Target, holo-[acyl-carrier-protein] synthase from Gammaproteobacteria: MIHGIGTDIVDIRRIQSAVDQFGDRFPARILGQNELTQYGLLSNSGKARFLAKRFSLKEAAAKALGTGFRNGVILKNFNLSHDELGKPLLRLSGKAREIAQANGVNESHVSLSDEKNYTVAYVIMTT

Starting minibinder: SKKTIEEDPEKQKEFEEILEILRTMPPGDGNASISEFIVEELAKFGPEEEVVEKTEKVVEEYYREGGFTEEDYKEAKELIEKMKQ

A model of the two together, with the target as the first chain:
Amino acid sequence: MIHGIGTDIVDIRRIQSAVDQFGDRFPARILGQNELTQYGLLSNSGKARFLAKRFSLKEAAAKALGTGFRNGVILKNFNLSHDELGKPLLRLSGKAREIAQANGVNESHVSLSDEKNYTVAYVIMTT
Amino acid sequence: SKKTIEEDPEKQKEFEEILEILRTMPPGDGNASISEFIVEELAKFGPEEEVVEKTEKVVEEYYREGGFTEEDYKEAKELIEKMKQ
């Protein structure tokens, strides 16, 4: 059964502008520690794209959960990883995990796509 | 630590650049966390009446264009009130 669906689209150029203006404070708002390590290894243009993908995914996930970023749910509660074949996987932590468990959500399905200037994420949470 | 924005040309330039990011940010749900972060950064420029007035104006314009959710708008207004100390 579908608990919820979320999608989000992000203009990578706006992310680049924020990175240029705010330096490391901006990604630190969005990314967890493991993601920050990966981020630090990338070129400047790669940083903006990486960040935009994580941002769109986390926004989409909060919509799929049904909470947005309210009641203690924060961007860092949503973490993207990949399996050995490169399939994106979403892991929840903190308040987001608590809410998902309380609603019987046992799987999250994610897909990401991008173009030169835009990235989009889809998240489906199932019970 | 006590320089006003008018007494520090570098702070004035930085403040105006951050305002322009918000002013040009497209409306939409996906930008809500970015716009809130930007308002938090603007609030650090202090309590000067010019800073508060310019920040309020851009926040109101962004809200009018559909850029904030109602909750995000309320939070942005709370940050602006805190700017005034």

All structures and binding outcomes here are computational predictions, and none comes from an assay.

## Mutant 1: E41

What does E41→Y, in the binder's second helix, do to the starting design?

Prediction: It is expected to reduce affinity. The mutation trades a negative charge for an aromatic ring, but neither version settles into a reliable position on the target, so contacts cannot explain the difference. The starting design remains the template, the best design so far, on which the next mutant is built.

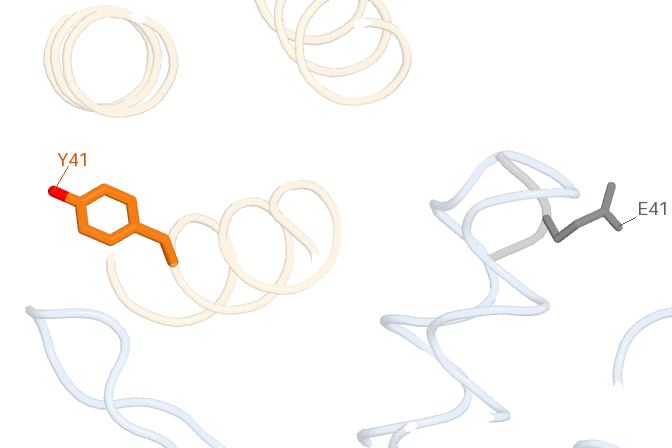
E41→Y, with the old binder laid onto the new pose and no target residue near enough to draw; in the close-ups, the old side chain is gray, the new one orange and target residues blue. Only one of the repeated predictions is pictured each time, with dashes for its possible hydrogen bonds; the description keeps to bonds found in a majority of the models.

## Mutant 2: E14

How does the binder respond to E14→R, a charge reversal in helix 1?

Prediction: The mutation is computed to be unfavorable. The binder's placement is uncertain with either charge, leaving no structural explanation. The template keeps E14.

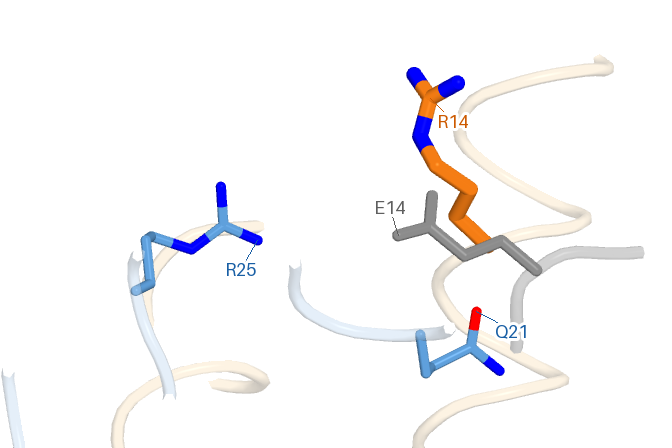
E14→R, shown with target Q21 and R25.

## Mutant 3: I21

What follows from I21→Y, also in helix 1?

Prediction: This mutation is expected to enhance affinity. With isoleucine, the binder has no well-defined binding mode; with tyrosine, it has one. Y21 lies against target Q21 and F22 and hydrogen-bonds to target S17 and the backbone of A18. Tyrosine offers both a broad ring and a hydroxyl, which probably suits this partly aromatic, partly polar stretch of target helix. This mutant becomes the template.

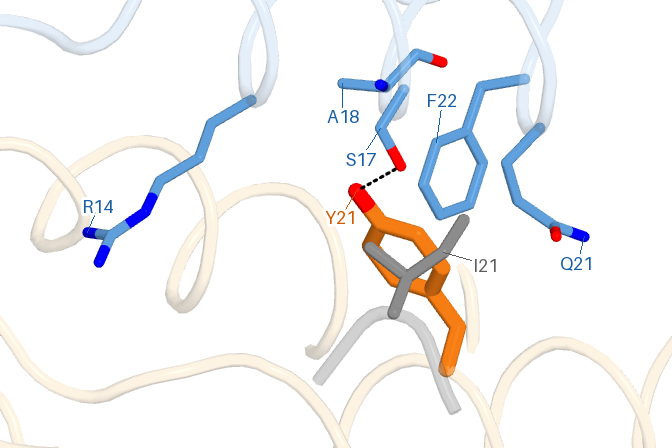
I21→Y, shown with target R14, S17, A18, Q21 and F22.

## Mutant 4: E40

What is the effect of E40→F in helix 2?

Prediction: It is computed to be strongly unfavorable. In the template, E40 forms a salt bridge with target R29. Phenylalanine cannot supply the negative charge, and the mutant can no longer be placed reliably on the target. The charge pair likely helps hold helix 2 in position. E40 stays.

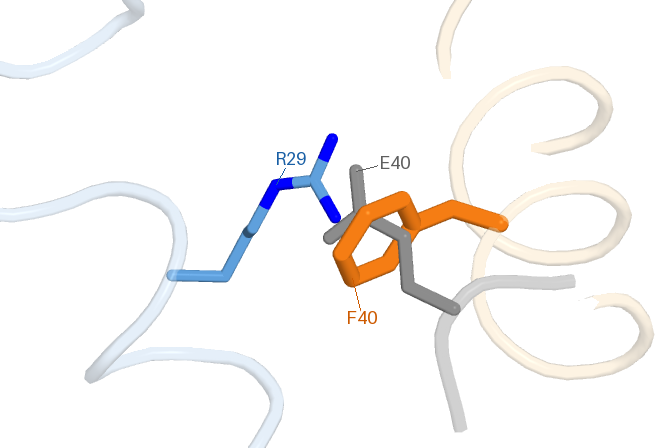
E40→F, shown with target R29.

## Mutant 5: Y21 and I38

How do Y21→A in helix 1 and I38→M in helix 2 fare together?

Prediction: The pair is expected to reduce affinity. A21 only grazes target Q21, giving up the tyrosine's hydrogen bonds and its contact with target F22. M38 rests against F22, as I38 does. The contacts point to the missing tyrosine as the likelier cause, though this mutant cannot separate the two mutations. Neither is kept.

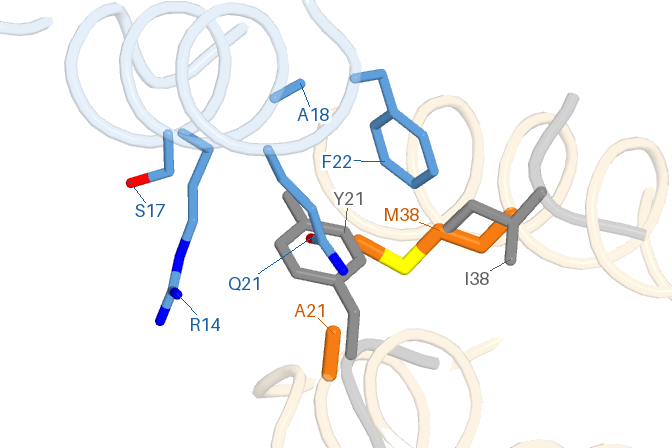
Y21→A and I38→M, shown with target R14, S17, A18, Q21 and F22.

## Mutant 6: F37

What happens when F37→Y adds a hydroxyl to a ring in helix 2?

Prediction: Affinity is expected to fall sharply. F37 nestles among target F22, R25, F26 and R29, where aromatic rings and the long stems of arginines can surround a nonpolar group. With Y37, the binding mode becomes uncertain. The site may be closely fitted to phenylalanine, with little room or no good partner for a hydroxyl. The template retains F37.

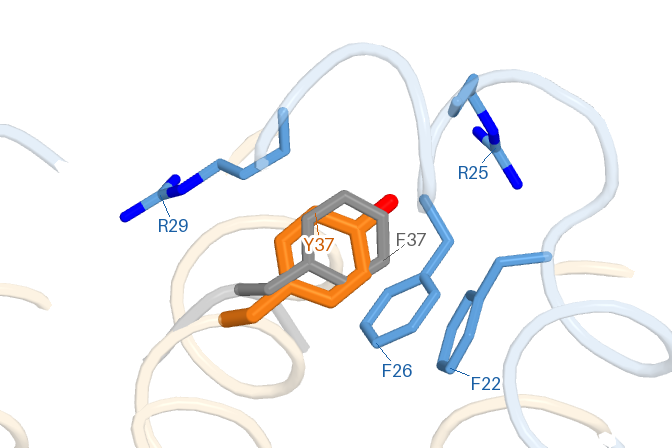
F37→Y, shown with target F22, R25, F26 and R29.

## Mutant 7: E17 and I18

What do the neighboring helix 1 mutations E17→N and I18→R do?

Prediction: Together they are computed to be highly unfavorable. In the template, E17 just brushes target Q21, while I18 sits against target F22. The mutant has no dependable docking arrangement. Placing a long, charged side chain at a hydrophobic contact is a plausible cause, but a contribution from N17 cannot be excluded. Both mutations are dropped.

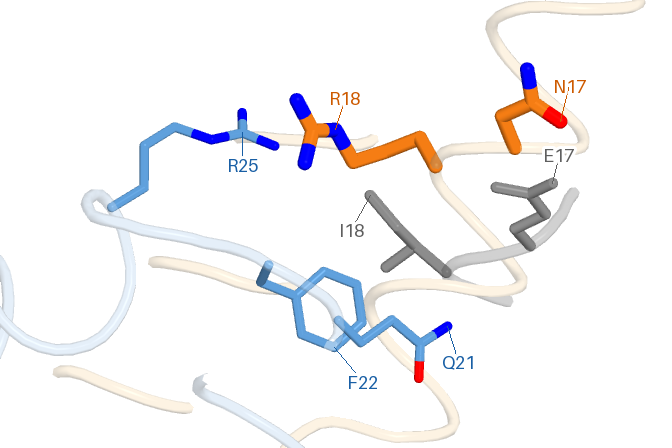
I18→R and E17→N, shown with target Q21, F22 and R25.

## Mutant 8: D29

How does D29→E, which lengthens an acidic side chain in helix 2, affect binding?

Prediction: Affinity is expected to stay about the same. D29 makes only glancing contact with target D8 and K63, and E29 has no lasting partner on the target. The charge is conserved, and there seems to be little interaction to lose in this template. D29 remains.

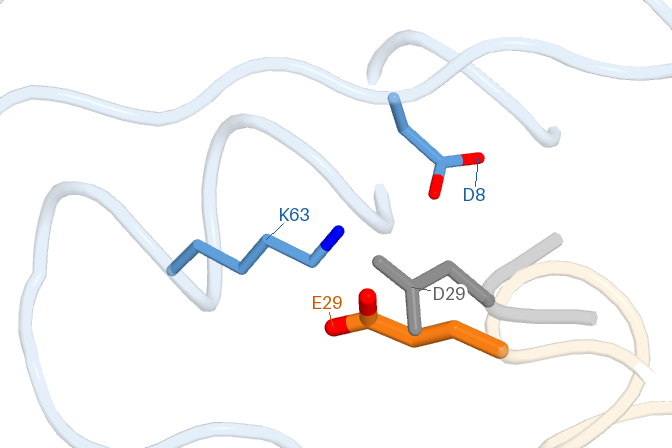
D29→E, shown with target D8 and K63.

## Mutant 9: E17 and F37

What comes of combining E17→Q in helix 1 with F37→Y in helix 2?

Prediction: The combination is expected to reduce affinity greatly. The light touch of E17 on target Q21 and the seat of F37 among target F22, R25, F26 and R29 give way to an uncertain placement. F37→Y is computed to be very costly by itself, so it could account for the result, and Q17 evidently does not rescue it. The template is unchanged.

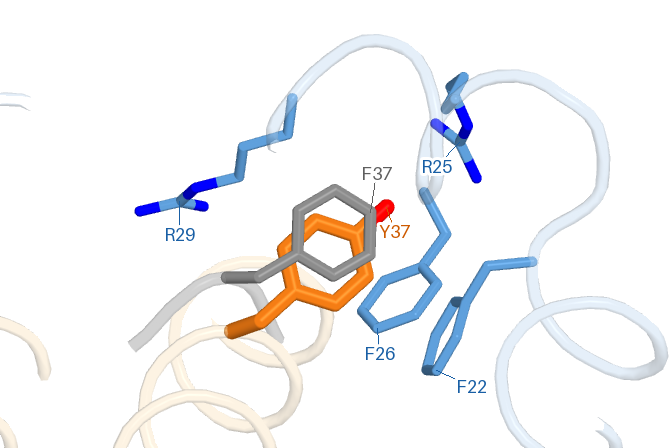
F37→Y, shown with target F22, R25, F26 and R29.

## Mutant 10: M25

What does M25→Q do in the loop between the binder's first two helices?

Prediction: It is computed to be favorable. M25 has no persistent contact with the target, whereas Q25 hydrogen-bonds to target R14. An amide oxygen is a good acceptor for an arginine's hydrogens, which may explain the gain. Binder I34 also comes into contact with that arginine. The template now carries Y21 and Q25.

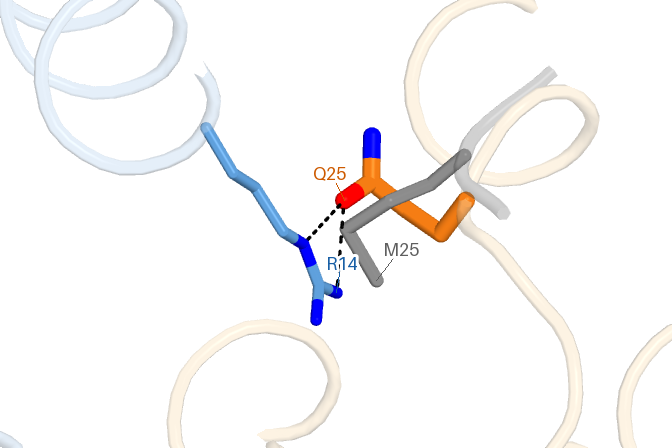
M25→Q, shown with target R14.

## Mutant 11: I34 and F37

How does helix 2 respond to two smaller hydrophobic residues, I34→V and F37→L?

Prediction: A large loss of affinity is expected. In the template, I34 lies against target R14, F26 and F55, and F37 occupies the adjoining site, sharing F26. With both reduced in size, the binder has no clear position. They probably fill this surface less completely, although the cost of each is unknown. I34 and F37 stay.

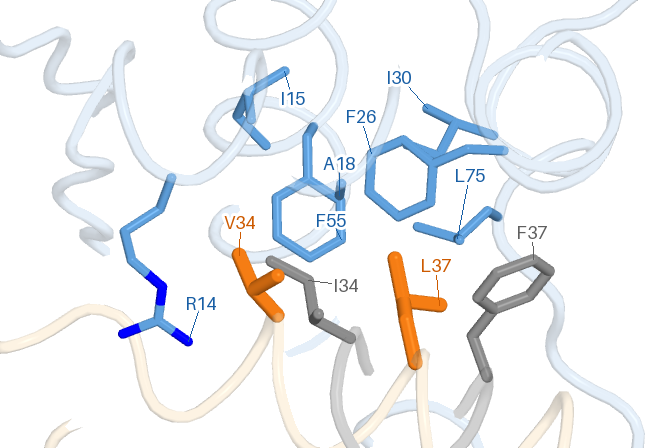
F37→L and I34→V, shown with target R14, I15, A18, F26, I30, F55 and L75.

## Mutant 12: E14 and S33

What is the outcome of E14→R in helix 1 together with S33→T in helix 2?

Prediction: The pair is expected to enhance affinity. T33 preserves the serine's contact with target F55 and its hydrogen bond to target E59, and its extra methyl group may improve the fit. Binder R14 gives up the glutamate's salt bridge to target R25 and puts a like charge near it, but hydrogen-bonds to the backbone of target Q21. Elsewhere, binder D29 gains a salt bridge with target K63.

E14→R alone is computed to be unfavorable in the starting design, so either its effect depends on context or T33 outweighs it. Neither mutation can be credited separately, and both enter the template.

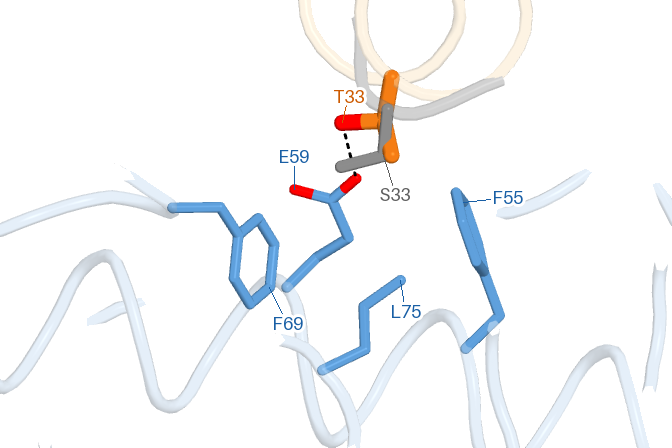
S33→T, shown with target F55, E59, F69 and L75.

## Mutant 13: F37 and E71

What happens when F37→Y in helix 2 is paired with E71→V in helix 4?

Prediction: This mutant is computed to be strongly unfavorable. The binder stays docked this time, and Y37 touches target F22, F26 and R29, but no longer R25. Binder E41 also loses its packing against R25, while binder R14 no longer holds its like charge close to that residue. V71 still meets target R70 but cannot form the glutamate's salt bridge. Both mutations may contribute, and neither is adopted.

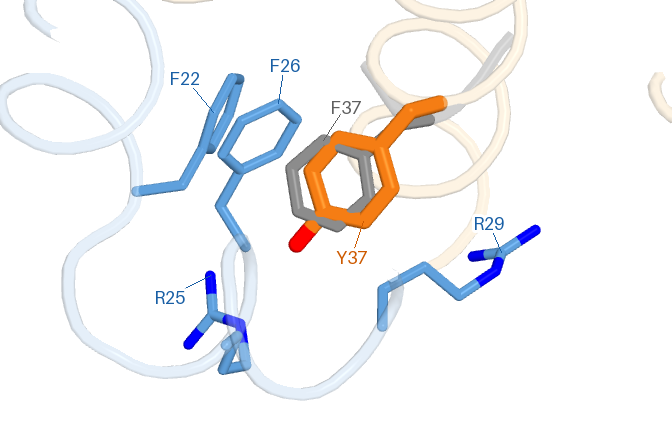
F37→Y, shown with target F22, R25, F26 and R29.

## Mutant 14: D29 and F37

How do D29→V and F37→I, both in helix 2, change binding?

Prediction: They are expected to reduce affinity substantially. In this template, D29 pairs with target K63, though it also lies near the like charge of target D8. Valine can make neither charge interaction, and isoleucine replaces the flat ring of F37 with a smaller, branched group. The binding mode becomes unreliable. The result fits a preference for phenylalanine at 37, but the loss of D29 may matter too. The template stands.

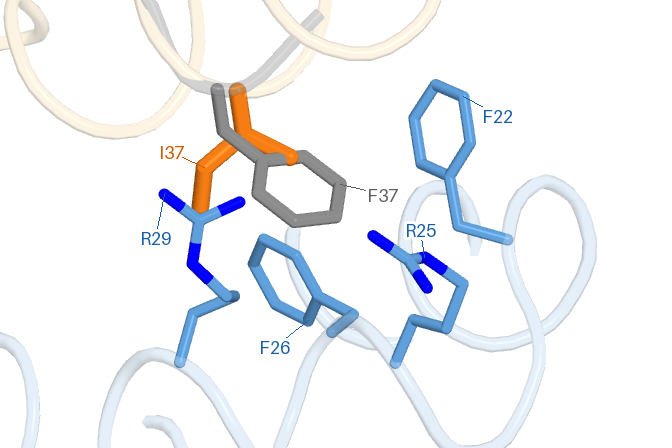
F37→I, shown with target F22, R25, F26 and R29.

## Mutant 15: Y21

What does Y21→L do in helix 1?

Prediction: The mutation is computed to be very unfavorable. L21 still lies against target Q21 and F22 but cannot make the tyrosine's hydrogen bonds to target S17 and A18. Other contacts shift: binder N31 exchanges its hydrogen bond to target R14 for one to E59, and binder R14 gains one to target Q21. Binder E41 and E75 lose their packing against target R25 and R70, respectively.

As with isoleucine and alanine, nonpolar contact alone appears insufficient here. Y21 is retained.

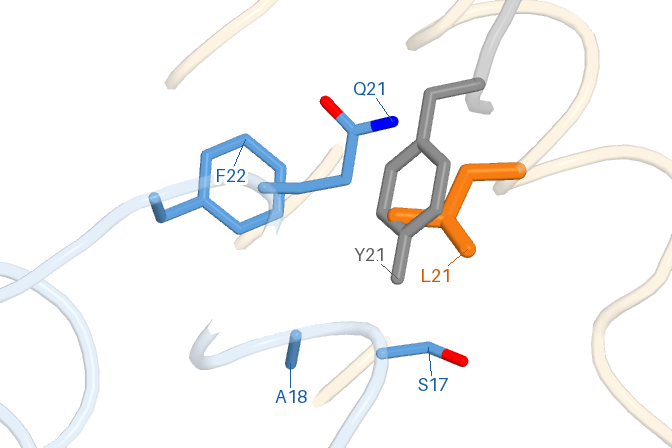
Y21→L, shown with target S17, A18, Q21 and F22.

## Mutant 16: I18 and E36

What results from I18→V in helix 1 and E36→I in helix 2?

Prediction: Together they are expected to enhance affinity. V18 keeps the isoleucine's contact with target F22, and position 36 has no stable target contact before or after. Binder E71 even loses its salt bridge to target R70, and binder E75 its packing there. The contacts do not explain the gain, which cannot be assigned to either mutation. Both are carried forward.

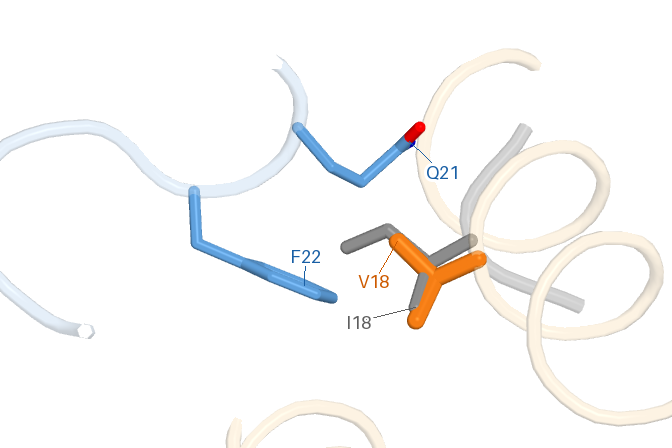
I18→V, shown with target Q21 and F22.

## What the target wants

Mutant 16 is the best design overall. It carries E14→R, I18→V, I21→Y, M25→Q, S33→T and E36→I, has a well-defined modelled interface, and is predicted to bind far better than the starting design.

Final sequence: SKKTIEEDPEKQKRFEEVLEYLRTQPPGDGNATISIFIVEELAKFGPEEEVVEKTEKVVEEYYREGGFTEEDYKEAKELIEKMKQ

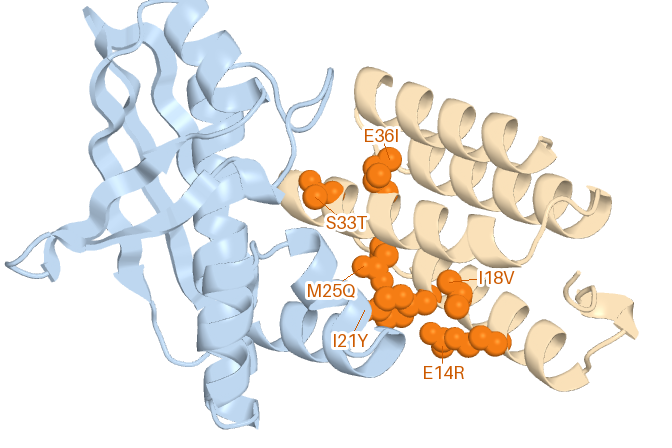
The final complex, with the target pale blue, the binder pale orange and side chains that differ from the start as orange spheres.

The predictions favor a hydrophobic center over target F22, F26 and F55. Binder F37 is its key residue, supported by I34, I38 and a branched nonpolar side chain at 18. At binder position 21, they favor tyrosine, which combines ring packing with hydrogen bonds to target S17 and A18. Position 33 suits a small hydroxyl-bearing residue that can touch target F55 and hydrogen-bond to E59.

Around this center, the predictions favor acidic partners for the target's basic residues. Binder E40 pairs with target R29, E41 with R25, D29 with K63 and D72 with R70, though only E40 has the support of a single mutation that removes an existing salt bridge. Polar amides appear to suit target R14: binder Q25 hydrogen-bonds to it when first introduced, and N31 does so in the final design.

The changes to avoid, by these predictions, are aliphatic residues at binder position 21, tyrosine at 37 and phenylalanine in place of E40. Leucine or isoleucine at 37 and arginine at 18 also look risky, although each appears only alongside another mutation.